Designing a minibinder for a helical surface of an F-BAR domain-containing protein

The surface this binder covers is made of helices lying side by side, with nonpolar side chains set among charged and polar ones. It belongs to our target, an F-BAR domain-containing protein from the bony vertebrates (Euteleostomi). The 83-residue minibinder meets it mainly with its second and third helices.

Target sequence: MSTPSRFKKDKEIIAEYESQVKEIRAQLVEQQKCLEQQTEMRVQLLQDLQDFFRKKAEIETEYSRNLEKLAERFMAKTRSTKDHQQYKKDQNLLSPVNCWYLLLNQVRRESKDHATLSDIYLNNVIMRFMQISEDSTRMFKKVCAIIPSRVCLPVTTCP

Starting binder sequence: GGRKQRKFKRAARIILRRGGAKGLRLYRFAAAILDYVFDSTGDDDDEDAIRFAFEFVLKMARRVAKSEEELREAEEILREAAS

Predicted complex (target, then binder):
């Protein structure tokens, strides 16, 4: 068995190097594809979450408004009678008029609770989800820009 | 999860369980939102995530607090979770 010529050994080394480079490139493309898919899924879920909580906030706001209108209507009706003046002077919590005012005030408190919940959805939850969505897209584009252009080219302008 | 994620969930449980069954339902909601936000942010010390968690749980606490003292205690617990 003769020793392989120097040209054959050099050819084998170059072919092994090219195979390793090809494998590394394939791994990078697959990692980029995975990241893209994760980003797309996250952004889509965040859109659905925003839509859901926006509709939930509308329901909470409508319920709150209806409770407030109900309480205001009957507070105004009661205020125009002598019963209202007697309530202000009589601190007896057992009287029927005092129980009536306690009920009306509890309805107003419930109205405020639902308005607060709507505010939490609109100004905390939805706003944070929007930030995360924007940050997710920005981070993907930043990572894509770091990867060599030949690997990243098929994605956006890399498409 | 991260350390801040666990601290804010623990704070939310302490604060919201005072509201009984309603408070525990609010805690389950709050915990899910906190998990999603911190898992999605990637950095447990992200200032926007911490600010969100503080304000979000504090607003939830207003729904279960029976007094100004309870609300003040809730704010103190949340400040410790944020630190």
């Amino acid at each position: 068995m003769s020793t392989p010529s120097r040209f054959k050994k050099d050819k084998e080394i170059i072919a092994e190097y090219e195979s390793q480079v090809k494998e590394i490139r394939a791994q990078l493309v697959e990692q980029q594809k995975c990241l893209e898919q994760q980003t797309e899924m996250r952004v889509q879920l965040l859109q659905d979450l925003q839509d859901f909580f926006r509709k939930k906030a509308e329901i909470e706001t409508e319920y709150s408004r209806n409770l407030e209108k109900l309480a205001e209507r009957f507070m105004a009706k009661t205020r125009s009678t002598k019963d209202h003046q007697q309530y202000k002077k009589d601190q007896n919590l057992l009287s029927p008029v005092n129980c009536w005012y306690l009920l009306l005030n509890q309805v107003r408190r419930e109205s405020k609770d639902h308005a607060t919940l709507s505010d939490i959805y609109l100004n905390n939850v939805i706003m944070r989800f929007m930030q995360i969505s924007e940050d997710s897209t920005r981070m993907f584009k930043k990572v894509c820009a770091i990867i060599p252009s030949r690997v990243c080219l098929p994605v956006t302008t890399c498409p | 999860g991260g350390r801040k994620q666990r601290k804010f969930k623990r704070a939310a449980r302490i604060i919201l369980r005072r509201g009984g069954a309603k408070g525990l339902r609010l805690y389950r909601f709050a915990a899910a939102i906190l998990d999603y936000v911190f898992d999605s942010t990637g950095d447990d010390d992200d200032e926007d995530a911490i600010r969100f968690a503080f304000e979000f749980v504090l607003k939830m606490a207003r729904r279960v607090a029976k007094s100004e003292e309870e609300l003040r205690e809730a704010e103190e617990i949340l400040r410790e979770a944020a630190s």

Every structure here is a prediction, and every effect on binding is computed from those structures rather than measured. We compare each design with the reference, meaning the best design so far, beginning with the starting sequence. An edit is carried forward only if it improves on that reference.

Problem. Phe56, in the binder's third helix, rests against Ile120 and Val125 of the target. What does F56L do to binding?

Solution. It greatly weakens predicted binding, and the binder can no longer be placed reliably. Leucine is still hydrophobic, so this patch probably needs the size or flat face of the ring as well.

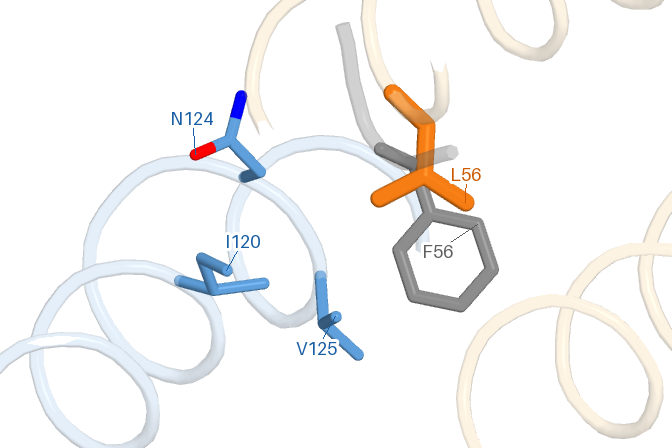
F56L near target Ile120, Asn124 and Val125, with the old side chain in gray, the new one in orange and the target's residues in blue. The close-ups each come from a single predicted structure, whose polar contacts are dashed; only those that persist from model to model count as bonds in the text.

Problem. In the binder's second helix, Ile33 touches the target's Phe53. Does I33V undermine what the reference already does well?

Solution. Yes, it undermines predicted binding, and the pose becomes uncertain. Valine keeps the branching of isoleucine but is a carbon shorter, and may fall short of the target's ring.

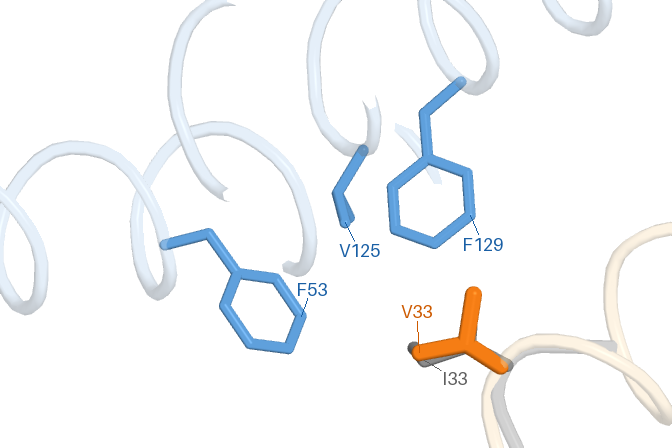
I33V beside target Phe53, Val125 and Phe129.

Problem. Ala49, in the binder's third helix, only grazes the target's Arg128. Does A49W weaken the interaction?

Solution. No, the modelled interaction is essentially unaffected, and alanine stays. Tryptophan also just brushes Arg128, which suggests a position at the rim with room to spare. Elsewhere, binder Arg63 gains contact with target Thr116, while binder Asp46 loses its salt bridge to Arg128.

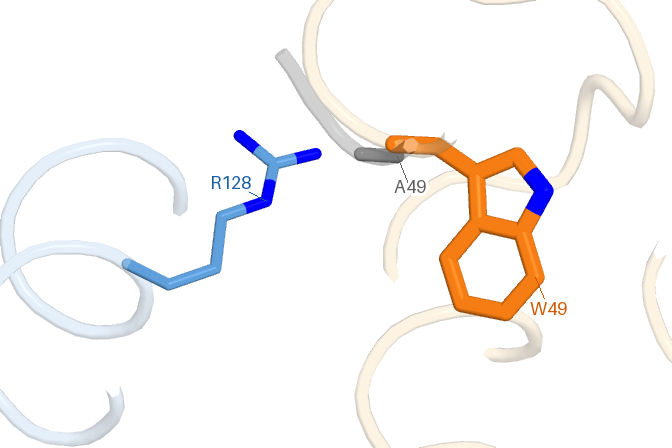
A49W next to target Arg128.

Problem. Lys59, in the binder's third helix, forms a salt bridge with target Asp119, lies against Ile120 and Asn124, and hydrogen-bonds to the latter. Is the K59W design an improvement over the reference?

Solution. No, it is predicted to be a long step backward, with no dependable pose. Lysine offers a flexible nonpolar stem and a polar tip, and a rigid indole probably cannot fill both roles in the same space.

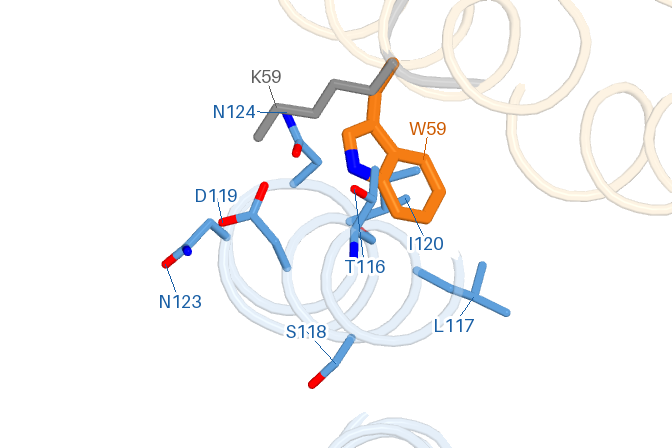
K59W laid onto the reference pose, among target residues including Asp119, Ile120 and Asn124.

Problem. Thr41, late in the binder's second helix, hydrogen-bonds to target Arg128. What does T41Q do to binding?

Solution. Computed binding weakens sharply, and the binder's placement is in doubt. Glutamine can form hydrogen bonds too, but its polar group sits farther from the backbone, perhaps too far out to meet the arginine as the hydroxyl does.

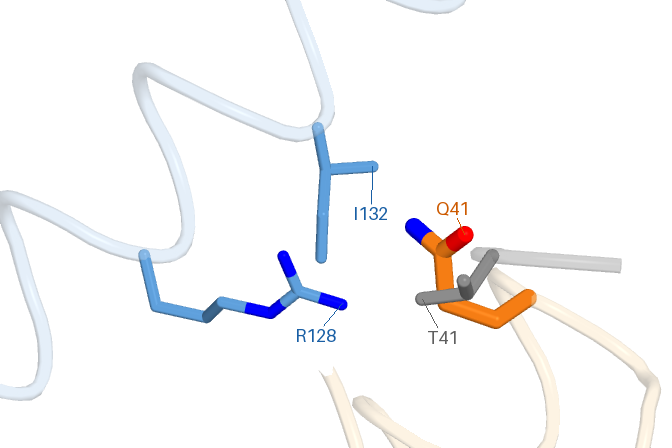
T41Q with target Arg128 and Ile132.

Problem. Val37, in the binder's second helix, nestles against target Arg128 and Ile132. Does V37L undermine the reference's fit?

Solution. Yes, severely, according to the prediction, which settles on no trustworthy arrangement. A likely reading is that the helices approach closely here and leave no room for a longer side chain.

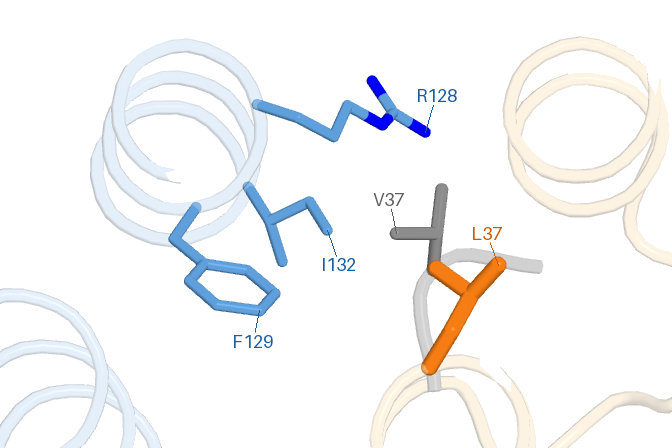
V37L beside target Arg128, Phe129 and Ile132.

Problem. Stay with binder Val37 and its target neighbours Arg128 and Ile132, and consider a flexible, unbranched replacement. Does V37M weaken the interaction?

Solution. Yes, the predicted interaction is far weaker, again without a reliable pose. Since leucine and methionine both fare badly, the site seems to call for valine's compact shape.

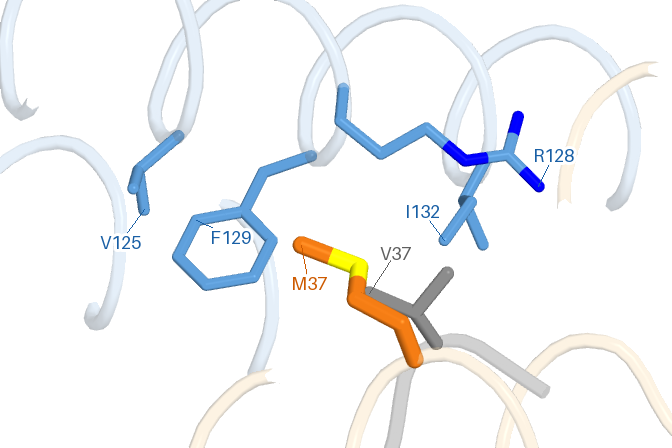
V37M among target Val125, Arg128, Phe129 and Ile132.

Problem. Phe52, in the binder's third helix, lies against target Asn124 and Arg128. Is the F52D design an improvement?

Solution. No, it is a large step backward in predicted binding, and the complex is poorly defined. We might expect aspartate to pair with the arginine, but arginine also offers a long stem and a flat head for packing. The ring's broad contact probably matters more than a matching charge.

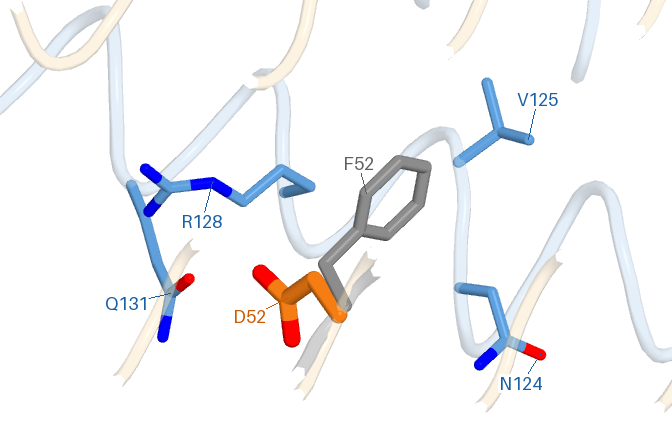
F52D laid onto the reference pose, with target Asn124, Val125, Arg128 and Gln131.

Problem. Tyr36, in the binder's second helix, contacts target Leu45, Leu46, Leu49 and Phe129. What does Y36L do to binding?

Solution. It strengthens predicted binding, and this design becomes the reference. Leu36 touches only Leu49 and Phe129. Binder Val37 now reaches Phe129 too, and binder Arg63 gains a salt bridge to target Asp113, though binder Met60 parts from target Ile120. A smaller side chain with no hydroxyl may suit this oily patch and let the binder settle better as a whole.

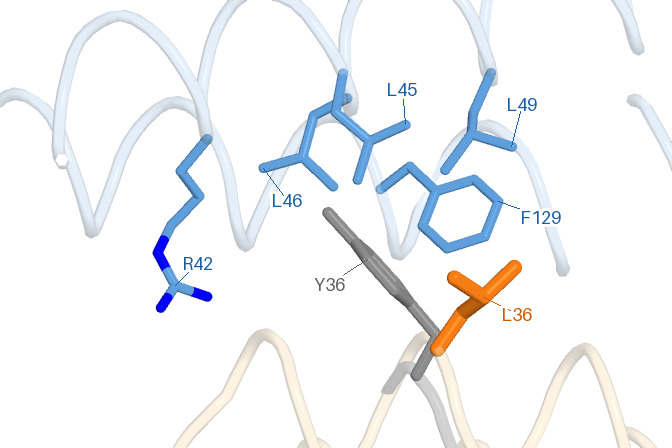
Y36L with target Arg42, Leu45, Leu46, Leu49 and Phe129.

Problem. In the new reference, Ile33 of the binder's second helix touches target Phe53 and Val125. Does I33L undermine that arrangement?

Solution. Yes, computed binding falls steeply, and no pose can be trusted. Leucine and isoleucine have the same atoms, differently branched, so shape appears to count here as well as size.

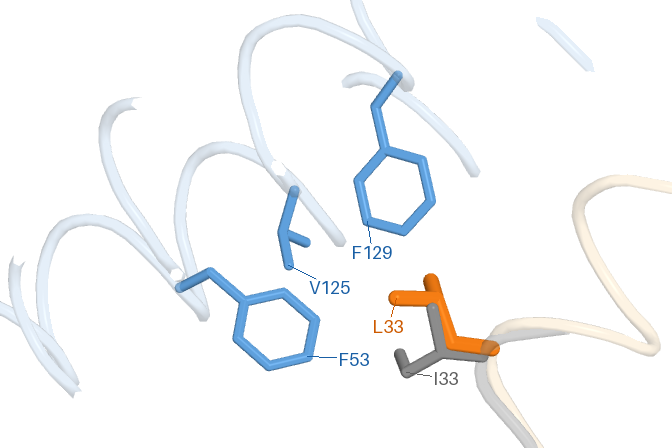
I33L near target Phe53, Val125 and Phe129.

Problem. Return to Thr41 in the binder's second helix and its hydrogen bond to target Arg128. Does T41V weaken the interaction?

Solution. Yes, the modelled interaction is much weaker, and its geometry is uncertain. Valine nearly matches threonine in shape but lacks the hydroxyl. Taken with the glutamine design, this suggests a need for a hydrogen-bonding group held close to the backbone.

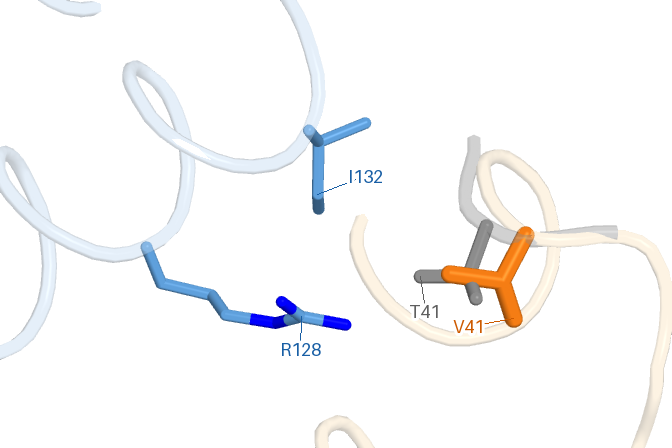
T41V beside target Arg128 and Ile132.

Problem. Phe52 of the binder's third helix still covers target Asn124 and Arg128. Is the F52Q design, with a neutral polar side chain there, an improvement?

Solution. No, the prediction puts it far behind the reference and leaves its docking unresolved. Aspartate's charge is therefore unlikely to be the whole explanation for the earlier result, since both edits remove the aromatic surface.

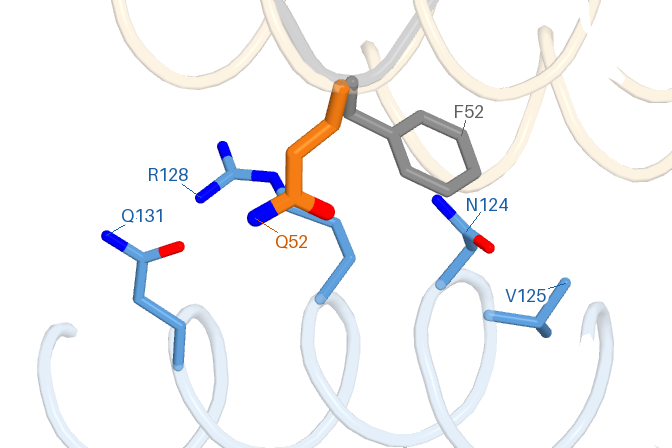
F52Q laid onto the reference pose, near target Asn124, Val125, Arg128 and Gln131.

Problem. Ile33 in the binder's second helix has an aromatic neighbour in target Phe53, alongside Val125. What does I33F do to binding?

Solution. It weakens predicted binding drastically, leaving no credible pose. The ring may simply be too bulky. Smaller, rebranched and larger side chains all lose to isoleucine, which points to a closely fitted site.

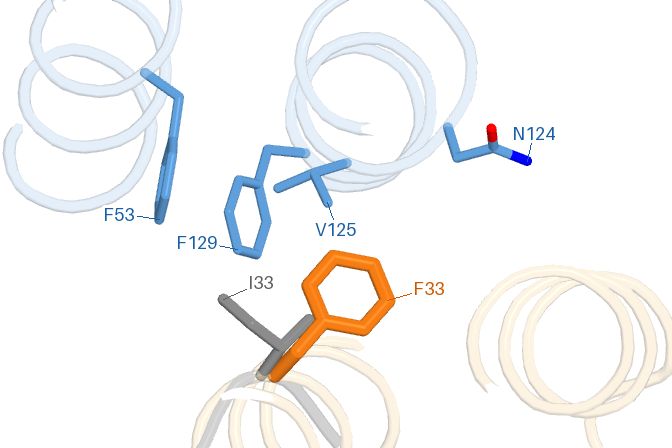
I33F laid onto the reference pose, with target Phe53, Asn124, Val125 and Phe129.

Problem. Lys22, early in the binder's second helix, makes a salt bridge with target Asp113. Does K22R undermine what the reference does well?

Solution. No, it keeps pace in the prediction, and lysine stays. Arg22 preserves the salt bridge but comes close to the like charge of target Arg109, and binder Arg63 loses touch with target Leu117. Either positive side chain seems able to serve.

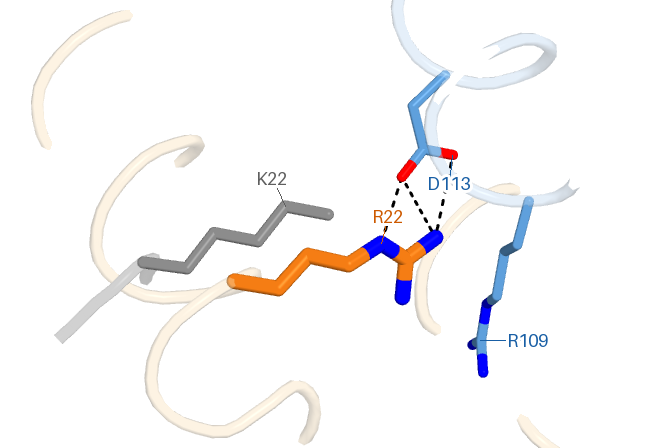
K22R with target Arg109 and Asp113.

Problem. Asp46, in the loop between the binder's second and third helices, forms a salt bridge with target Arg128. Does D46N weaken the interaction?

Solution. Yes, the computed interaction weakens greatly. Asn46 still hydrogen-bonds to Arg128, but the charge pairing is gone. That suggests the negative charge matters, although A49W loses the same bridge at no evident cost, so this contact alone does not explain the drop.

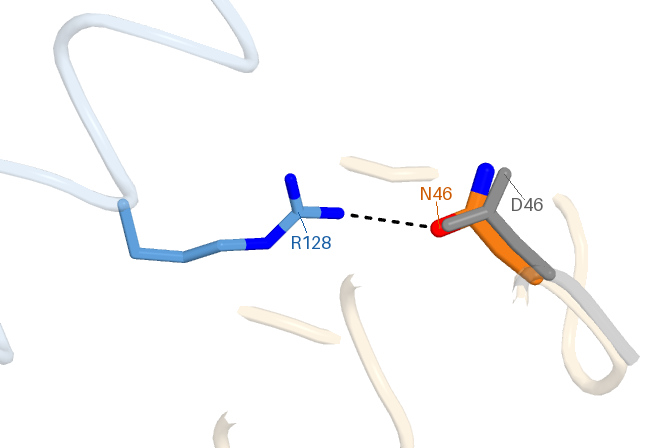
D46N next to target Arg128.

Problem. Ser40, in the binder's second helix, touches target Ile132. Is the S40F design an improvement over the reference?

Solution. Yes, it is a large predicted improvement and becomes the reference, carrying Y36L with it. Phe40 keeps the contact with Ile132 and spreads across target Arg42, Leu45, Leu46 and Leu49, with a backbone hydrogen bond to Arg42. The ring probably helps by covering nonpolar surface beyond serine's reach, including the leucines that binder position 36 gave up.

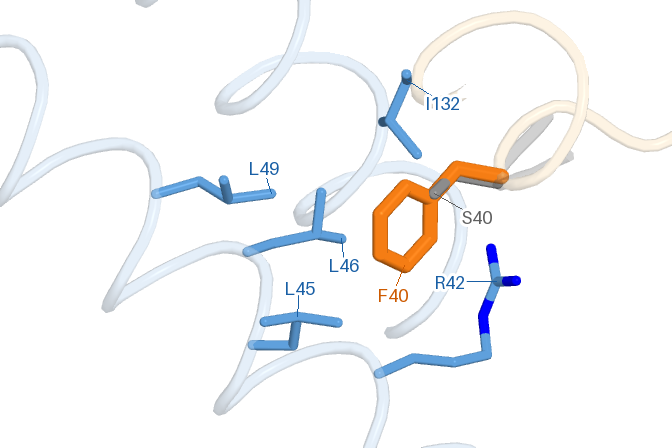
S40F among target Arg42, Leu45, Leu46, Leu49 and Ile132.

Problem. Phe29, in the binder's second helix, sits against the rings of target Phe53 and Tyr121. What does F29E do to binding?

Solution. It strengthens modelled binding, and the edit joins the reference. Glu29 gives up Phe53 but stays against Tyr121 and adds a hydrogen bond to it. A carboxylate is a good partner for a tyrosine hydroxyl, which may explain the gain. Binder Lys59 meanwhile loses its salt bridge to target Asp119, so that pairing seems dispensable.

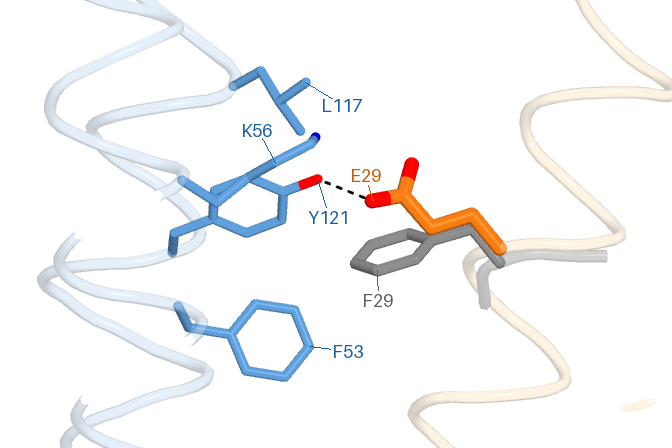
F29E with target Phe53, Lys56, Leu117 and Tyr121.

Problem. Arg63, in the binder's third helix, forms a salt bridge with target Asp113 and lies along Thr116 and Leu117. Does R63Y undermine the reference?

Solution. No, predicted binding keeps pace, and arginine stays. Tyr63 merely leans on Asp113, while binder Lys59 regains its salt bridge to target Asp119. The losses and gains may roughly cancel.

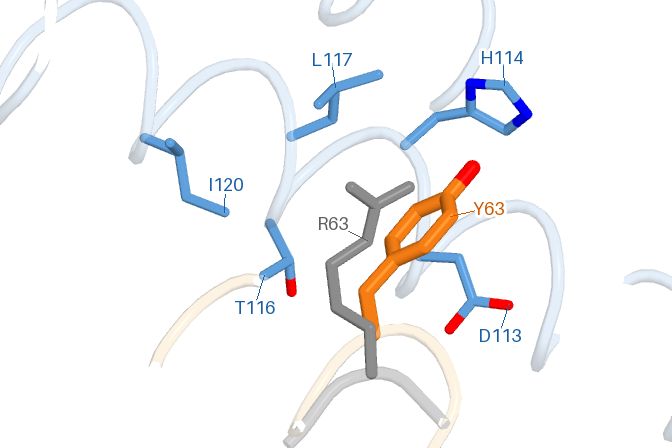
R63Y near target Asp113, His114, Thr116, Leu117 and Ile120.

The best design of the series is Y36L/S40F/F29E. It is predicted to bind far better than the starting design, and its interface is modelled with confidence.

Its sequence is: GGRKQRKFKRAARIILRRGGAKGLRLYREAAAILDLVFDFTGDDDDEDAIRFAFEFVLKMARRVAKSEEELREAEEILREAAS

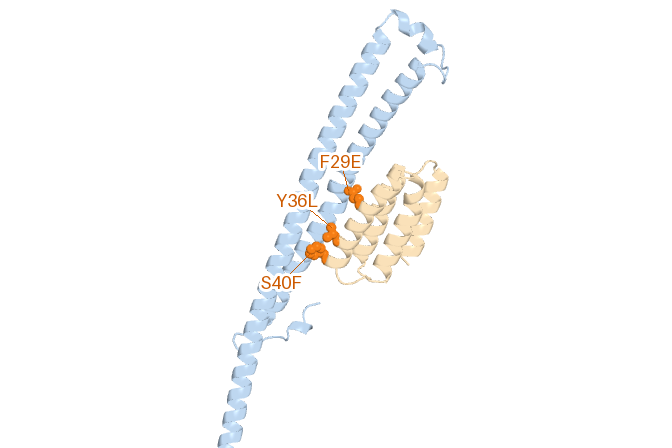
The whole final complex, with the target in pale blue, the binder in pale orange and the side chains changed by Y36L/S40F/F29E as orange spheres.

What, then, does this target want from a binder? Along the binder's second helix, the predictions favor nonpolar side chains of well-matched size. They prefer phenylalanine at 40 to span the target's Leu45, Leu46, Leu49 and Ile132, and leucine at 36 against Leu49 and Phe129. They also favor compact valine at 37, and isoleucine at 33 against target Phe53 and Val125. On the third helix they favor the rings of Phe52 and Phe56, which together cover target Ile120, Asn124, Val125 and Arg128.

Around that core, the predictions favor specific polar partners: binder Thr41 and a negatively charged Asp46 for target Arg128, binder Glu29 for target Tyr121, and the slender binder Lys59 for target Ile120 and Asn124. Binder positions 22, 49 and 63 look more forgiving, though each was tested with only a single replacement.

The predictions argue against removing the binder's rings at 52 and 56, lengthening 37, reshaping 33, putting a bulky ring at 59, replacing the short hydroxyl-bearing side chain at 41 or neutralizing 46. At several of these positions, even an edit that looks conservative is expected to cost a great deal of binding.